The target is a DUF86 domain-containing protein.

Target sequence: MPKRDNVRTLTHIEEAVQRIKRWTERISHEEFLDDEIRQSAVIRQLEIIGEATGRLTVEFLRAYPNLPWNVMKSMRNLLIHGYDEVDIDMVWTTATTDIPQIHPPLQKLISEVRDG

Starting minibinder sequence: MLEKIRELLKVAKDLRDGKLSWEDFAKAIKEFRDFFKDKDVSESFKLAVEQFALISEDEESAPHSMFKTLLEHLIRRVEKEIEEEKERERRRRR

Co-folded model of the target and the binder:
């Protein structure tokens, strides 16, 4: 049961990663700042990533320490509960720099879990 | 109060600038979490400190660009809290 549930959770994380990349790859920072619908969509996917990371088992996280799991979870909490509103520049940097950097190791992890 | 918030700012900047070890950061941020939890400071500031105390449990976070992005956000949030505390102190003296 845990292995299958973790694979589904990782797949949800990757789908969110792919949406973020797709939704930000052909626009400029200035265009993003003016696009409230796209901002909301990207923020939602970042929240999904953090929520899904929280559903991975402690056993699993310990076995695969090469992703920044605690940072991914904290990102959600900071985005949702920030008193001072979401920092849209932070969202842009996370979406266009940080998310692409976690995508390859995430893909490798999913492949490893499926093959094992 | 201002002194303590400024100490946190220095710790965060020193970590960003490579002047502070992860071990020293982890120890300091947990002490700041415990200090600020019952103080008259903003809730978003307390949340930020709490989240970085959680992140500090895992040194594997340090090389990731996502951590660096969040650390810059922490620094900005702490700078804002300093200004808010200055205003709180001003109101108390009037």
């Amino acid at each position: 049961m845990p292995k299958r549930d973790n694979v589904r959770t990782l797949t949800h994380i990757e789908e969110a990663v792919q949406r973020i990349k797709r939704w930000t790859e052909r626009i400029s920072h200035e265009e993003f700042l003016d696009d409230e619908i796209r901002q909301s969509a990207v923020i939602r996917q970042l929240e999904i990533i953090g929520e899904a990371t929280g559903r991975l088992t402690v056993e699993f996280l310990r076995a695969y320490p090469n992703l920044p799991w605690n940072v991914m979870k904290s990102m959600r909490n900071l985005l949702i509960h920030g008193y001072d509103e979401v920092d849209i520049d932070m969202v842009w940097t996370t979406a266009t720099t940080d998310i692409p950097q976690i995508h390859p190791p995430l893909q490798k992890l999913i492949s490893e879990v499926r093959d094992g | 109060m201002l002194e303590k918030i400024r100490e946190l700012l220095k710790v965060a900047k020193d970590l960003r600038d490579g002047k502070l070890s992860w071990e020293d950061f982890a120890k300091a941020i947990k002490e700041f979490r415990d200090f600020f939890k019952d103080k008259d400071v903003s809730e978003s500031f307390k949340l930020a400190v709490e989240q970085f105390a959680l992140i500090s449990e895992d040194e594997e976070s340090a090389p990731h660009s996502m951590f660096k992005t969040l650390l810059e956000h922490l620094i900005r949030r702490v700078e804002k809290e300093i200004e808010e505390e200055k205003e709180r102190e001003r109101r108390r003296r009037r």

All structures and outcomes described here are computed predictions, and none has been tested by experiment.

The first mutant, L54Q+H73Y+K80M, was predicted to bind far more weakly than the starting design. Originally, binder H73 lay against target M90, binder K80 formed a salt bridge with target D84, and binder L54 grazed target N70. The mutant could not be placed reliably on the target. Methionine cannot keep the salt bridge, which may have contributed, but the effects of the substitutions could not be separated.

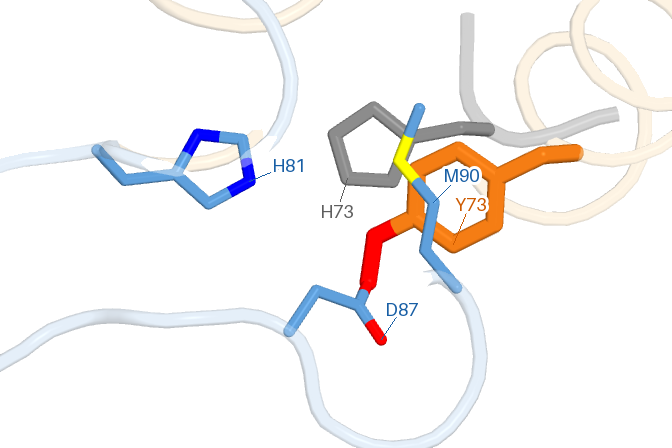
H73Y beside target H81, D87 and M90, with the old side chain in gray, the new one in orange and target residues in blue. Here and below, any dashes link polar atoms that lie close in one sampled model; the description keeps to bonds found in a majority of the models.

Once F45L+S61A was introduced into the starting design, the modelled interaction strengthened, and this became the best design so far. Binder position 45, in helix 3, had no lasting target contact with either side chain, and loop position 61 only brushed target V71 before and after. Binder L47 even lost its packing against target H81. The contacts did not explain the gain.

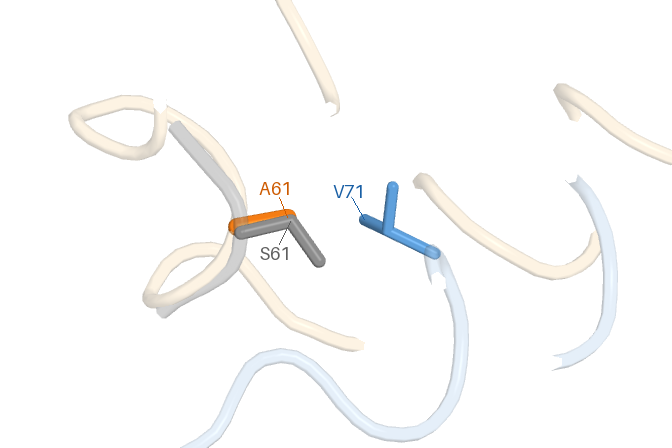
S61A beside target V71.

Benchmarked against the best design so far, Q51L+L54S ranked far lower for predicted binding. Binder Q51, in helix 3, had hydrogen-bonded to target S74 and N77 while resting against both and against target L78. No dependable binding geometry emerged for the mutant. A leucine side chain cannot make those hydrogen bonds, a plausible cause, although L54S may have shared the blame.

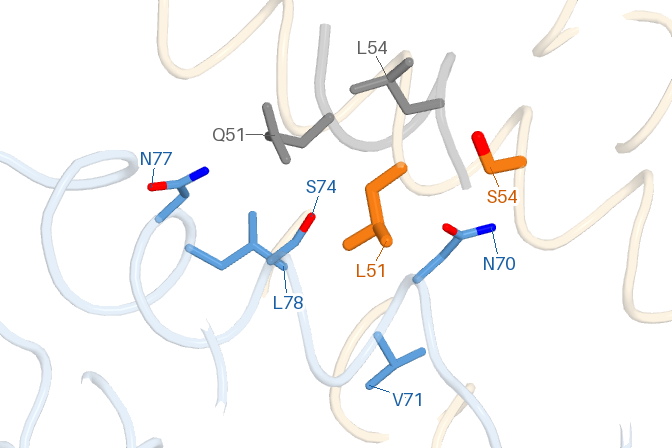
Q51L and L54S with target N70, V71, S74, N77 and L78.

The complex bearing Q51R+F67V+R77P was predicted to be far looser than that of the best design so far, and its arrangement was uncertain. Arginine may have been too long to reproduce the hydrogen bonds of binder Q51, and valine too short to replace binder F67 against target V71. Binder R77 had no persistent contact, but proline there could have distorted helix 4.

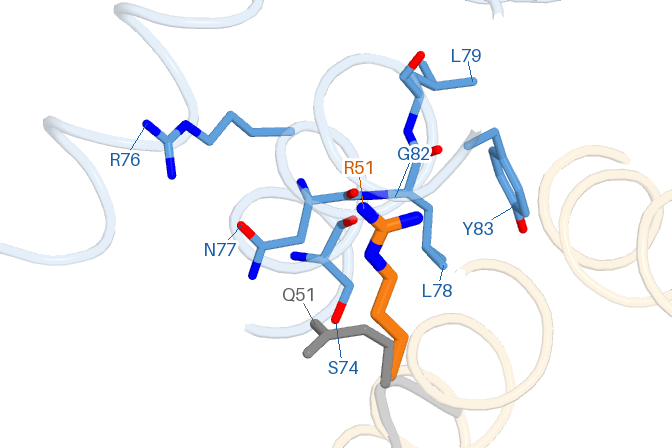
Q51R, laid onto the earlier design's pose, with target S74, R76, N77, L78, L79, G82 and Y83.

The binder was altered by S44I+H64L+M66F, and its predicted grip loosened greatly. Binder M66, in helix 4, had nestled among target V71, M72, M75, D98 and I102. Phenylalanine kept the backbone hydrogen bond to target D98 but packed against target V71, M75 and M90, suggesting that a rigid ring fitted the site less well than a flexible chain. Binder L64 gained contacts, whereas position 44 left target Y83, and binder Q51 and S65 lost their respective hydrogen bonds to target N77 and Q101.

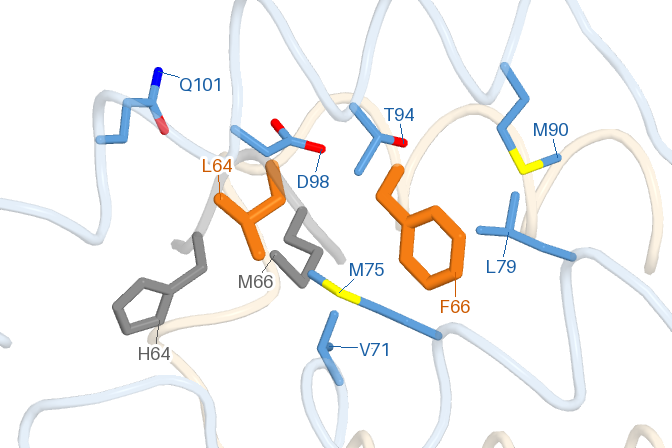
M66F and H64L with target V71, M75, L79, M90, T94, D98 and Q101.

In this binder, L47K+M66Q sharply reduced predicted binding and left no trustworthy model of the complex. Binder L47 had rested on target N77. Glutamine is close to methionine in size, but its amide is costly to bury among nonpolar residues such as target V71, M72 and I102. That was a likely liability, though the new lysine could also have mattered.

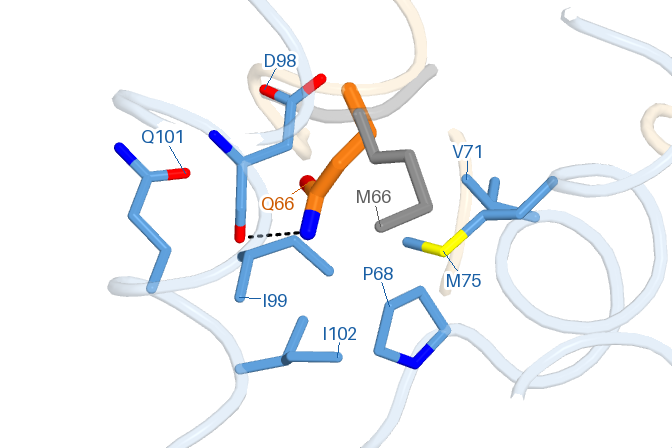
M66Q with target P68, V71, M75, D98, I99, Q101 and I102.

The prediction for Q51E+L54E was that binding stayed about the same, and the pair was not carried forward. Binder E51 preserved the hydrogen bonds to target S74 and N77 and the packing on target L78, while binder E54 skimmed target N70 as leucine had. Binder L47 regained target H81. Set beside the leucine and arginine mutants, this suggested that shape and the ability to accept hydrogen bonds mattered more at position 51 than neutrality.

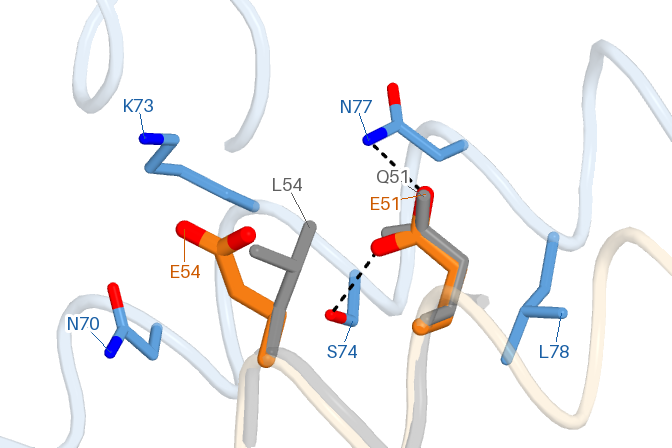
Q51E and L54E with target N70, K73, S74, N77 and L78.

Once D58H+M66N was introduced, the computed interaction weakened severely, and the binder had no well-defined placement. Binder D58, in a loop, had made only glancing contact with target N70. Suspicion therefore fell mainly on position 66, where a short, polar asparagine would be a poor substitute for methionine's extensive nonpolar packing.

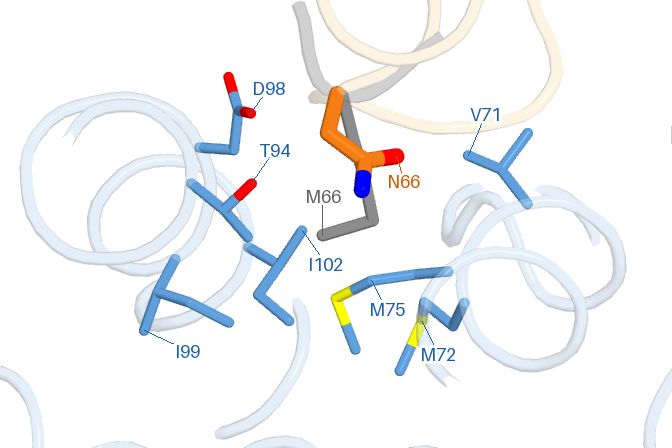
M66N, laid onto the earlier design's pose, with target V71, M72, M75, T94, D98, I99 and I102.

Compared with the best design so far, L47F+S65E+R76V ranked much lower for predicted binding. Binder F47 extended its reach from target N77 to L78 and G82, but helix 4 lost polar contacts. Binder position 65 no longer hydrogen-bonded to target D98 and Q101, position 76 gave up its salt bridge with target D87, and the backbone of binder M66 released target D98. Glutamate near that aspartate was probably unfavorable, and the added packing did not appear to compensate.

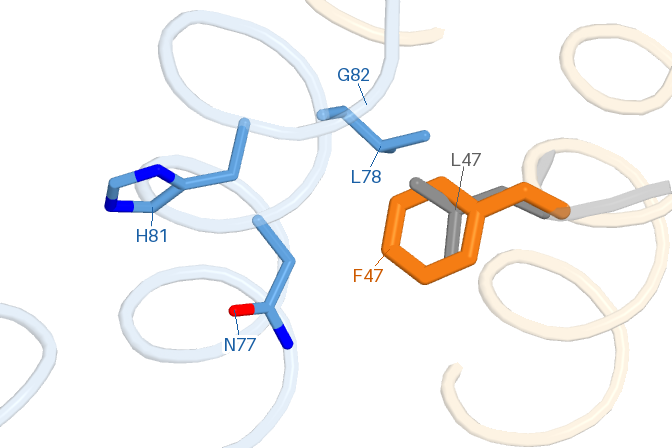
L47F with target N77, L78, H81 and G82.

The complex formed with I55K+L70H was expected to be much looser, and its structure could not be assigned with confidence. Binder I55 had contacted target V71 and S74, while binder L70 had covered target V71, M75, L78 and L79. Both substitutions brought charged or polar groups to a largely hydrophobic helix face, which probably offered little in return for the water they would shed.

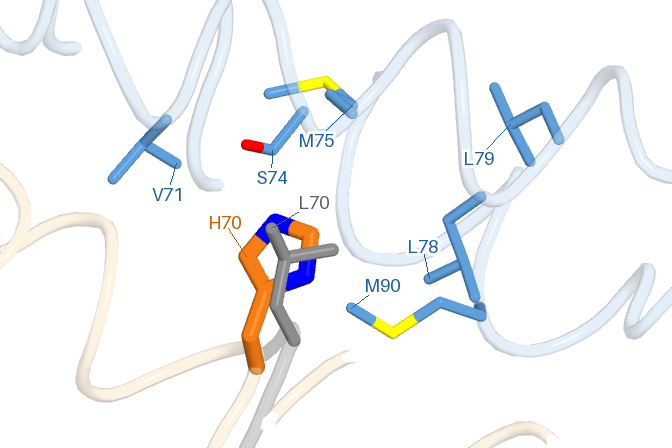
L70H with target V71, S74, M75, L78, L79 and M90.

The binder's loop was altered by A61M+H64M, and its modelled hold became far weaker. Binder M61 now packed against target P68 and V71, and binder M64 kept histidine's contact with target P68, but binder L70 lost target V71. The larger residue at 61 may have disturbed the neighboring packing, although such modest contact changes hardly accounted for the size of the decline.

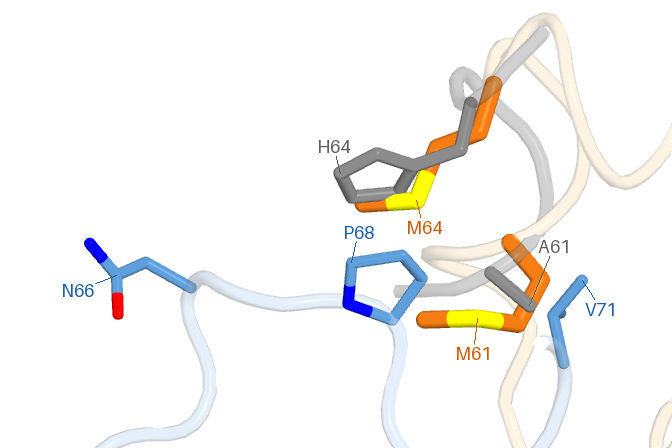
H64M and A61M with target N66, P68 and V71.

In this binder, I55A+R76V greatly reduced predicted binding. Alanine at 55 scarcely reached target V71 and S74, where isoleucine had packed, and binder L70 lost target L79. Valine at 76 again removed the salt bridge to target D87. Both mutants containing R76V fared badly, consistent with a useful charge pair, but neither tested it alone.

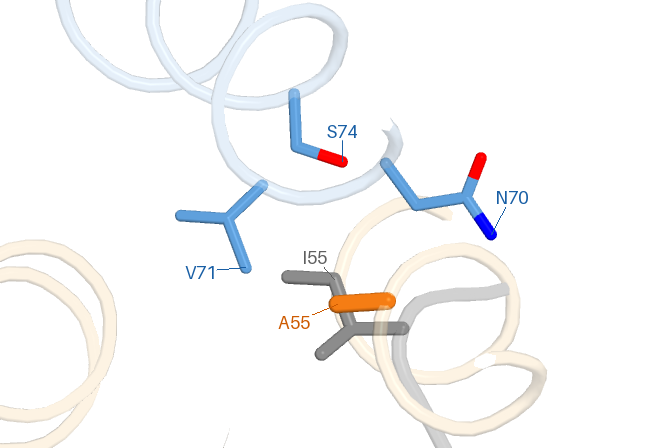
I55A with target N70, V71 and S74.

S44D+S65N+L70P was expected to weaken binding substantially. The binder shifted on the target: its P70 retained only target L78 from the hydrophobic patch, and its N65 bonded to the backbone of target N66 in place of D98 and Q101. Binder D44 left target Y83, and binder Q51 traded its usual hydrogen bonds for the backbone of target N77. Proline may have deformed helix 4 and prompted the wider rearrangement.

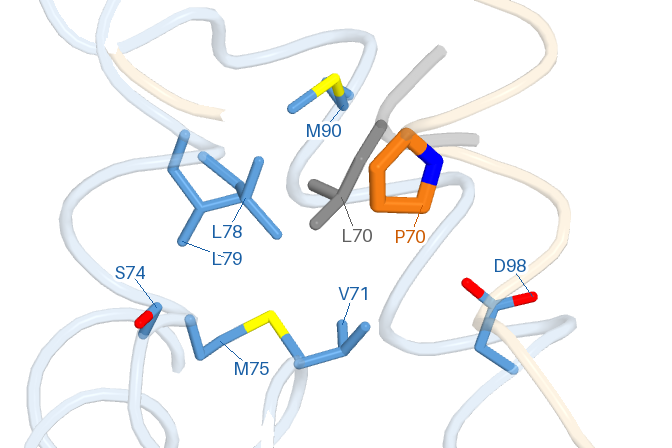
L70P with target V71, S74, M75, L78, L79, M90 and D98.

Once A12V+L15F+A48V was introduced, the predicted interaction strengthened, and these substitutions joined F45L+S61A in the best design so far. Binder V48 packed against target L78, which alanine had hardly reached. Binder L47 gained target L78 and H81, and binder H64 gained target N66, although binder F52 and L70 lost target L78 and L79, respectively. A slightly larger nonpolar residue plausibly suited position 48, but the helix 1 substitutions, which had no stable target contact, could have helped indirectly.

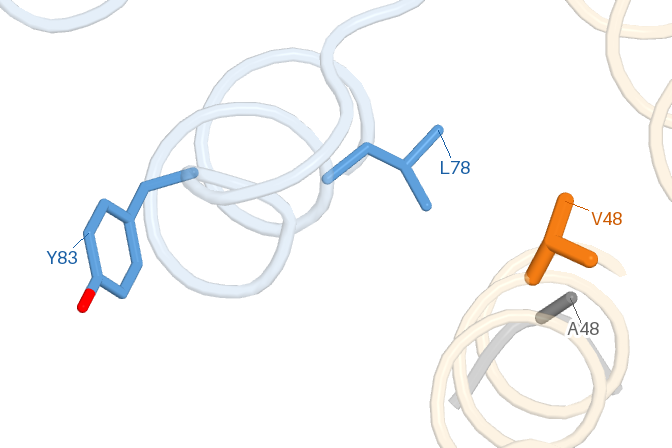
A48V with target L78 and Y83.

Benchmarked against this new best design, S65A+H73D+R76K ranked far lower for computed binding. Binder H73 had hydrogen-bonded to target D87; aspartate kept the packing on target M90 but set one negative charge beside another. Binder A65 lacked serine's hydrogen bonds to target D98 and Q101, and binder M66 lost its backbone bond to target D98. Binder K76 preserved the salt bridge with target D87, making the other substitutions the likelier causes.

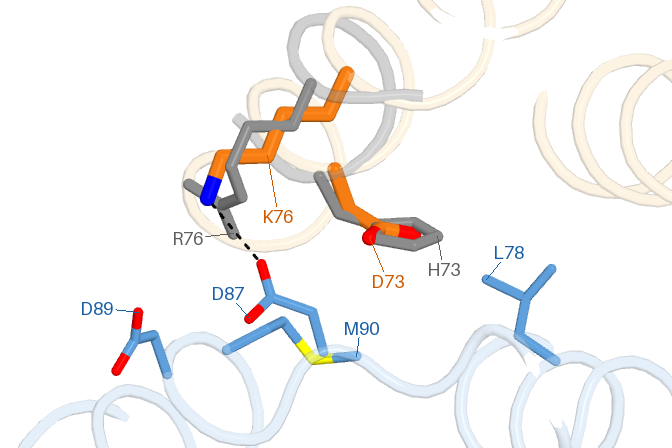
H73D and R76K with target L78, D87, D89 and M90.

The complex bearing E57K+L71F was predicted to be tighter, and this mutant became the best design so far. Binder K57 just reached target N70, and binder position 71 still had no sustained target contact. Nearby, binder L54 gained a backbone hydrogen bond to target N70 and packing against target N70 and S74, while binder V48, I55 and H64 each lost some packing. The benefit may have come from a subtle reseating of helix 3, with neither substitution individually creditable.

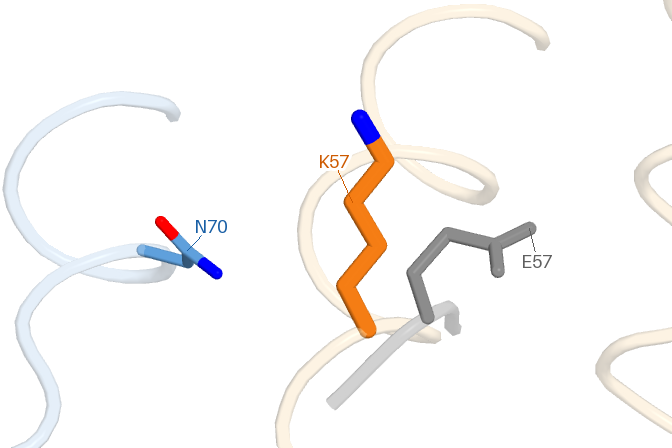
E57K beside target N70.

The binder was altered by A62Q+H64F. Its predicted grip stayed about as it was, so the pair was not retained. Binder position 62 remained out of regular contact. Binder H64 had hydrogen-bonded to the backbone of target N66 and leaned on target P68, whereas phenylalanine spread across target N66, L67, P68 and I102. This packing, with a new backbone hydrogen bond from binder S65 to target Q101, may have offset the lost bond.

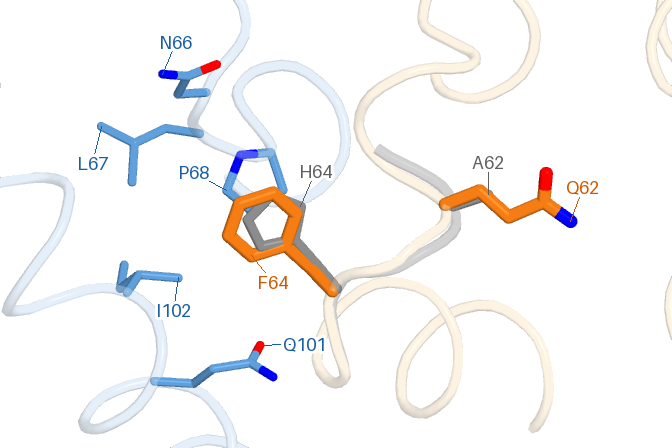
H64F and A62Q with target N66, L67, P68, Q101 and I102.

In this binder, L54N+M66H+L74Y reduced predicted binding drastically, yielding no credible bound arrangement. Binder L54 had engaged target N70 and S74, binder M66 had occupied its largely nonpolar site, and binder L74 had lain against target L78. Each replacement added polarity, and histidine at 66 also introduced a rigid ring, so several mismatches may have combined.

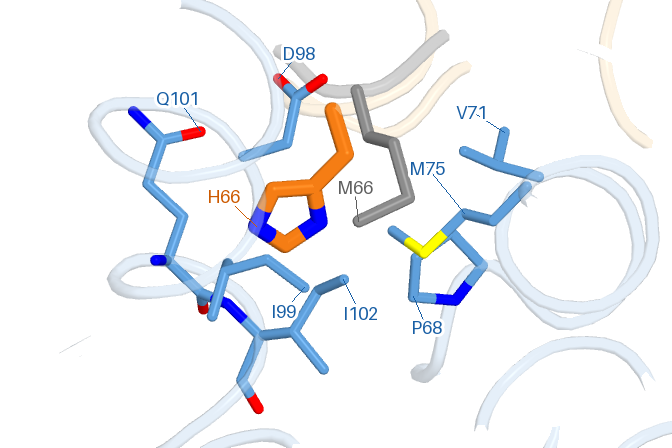
M66H with target P68, V71, M75, D98, I99, Q101 and I102.

The best design overall carried A12V+L15F+F45L+A48V+E57K+S61A+L71F. It ranked far above the start for predicted binding, and its interface was modelled with confidence.

Final sequence: MLEKIRELLKVVKDFRDGKLSWEDFAKAIKEFRDFFKDKDVSESLKLVVEQFALISKDEEAAPHSMFKTLFEHLIRRVEKEIEEEKERERRRRR

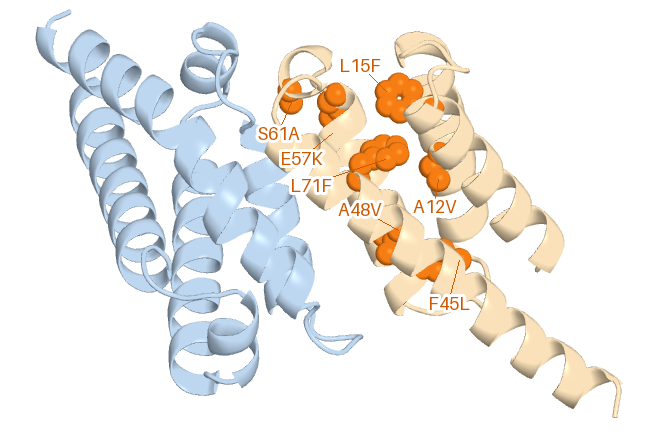
The whole final complex, with the target in pale blue, the binder in pale orange and side chains that differ from the start as orange spheres.

For this target, the predictions favored a nonpolar center presented by binder helices 3 and 4: a flexible methionine at 66 against target V71, M72 and I102, hydrophobic residues at 55, 67 and 70 around target V71, and leucines at 47 and 74 over target L78. Around that center they favored matched polar partners: glutamine or glutamate at 51 for target S74 and N77, serine at 65 and threonine at 69 for target D98, histidine at 73 and a positive residue at 76 for target D87, and positive residues at 77 and 80 for target D84. Loop position 64 accommodated histidine or phenylalanine.

The predictions disfavored mutants that replaced binder M66, shrank the central hydrophobic residues or made them polar, put proline in helix 4, or placed acids beside target D87 or D98, although each of these changes came with others. The predicted gains came from keeping the principal contact residues intact while adjusting positions at the edge of the interface or away from it.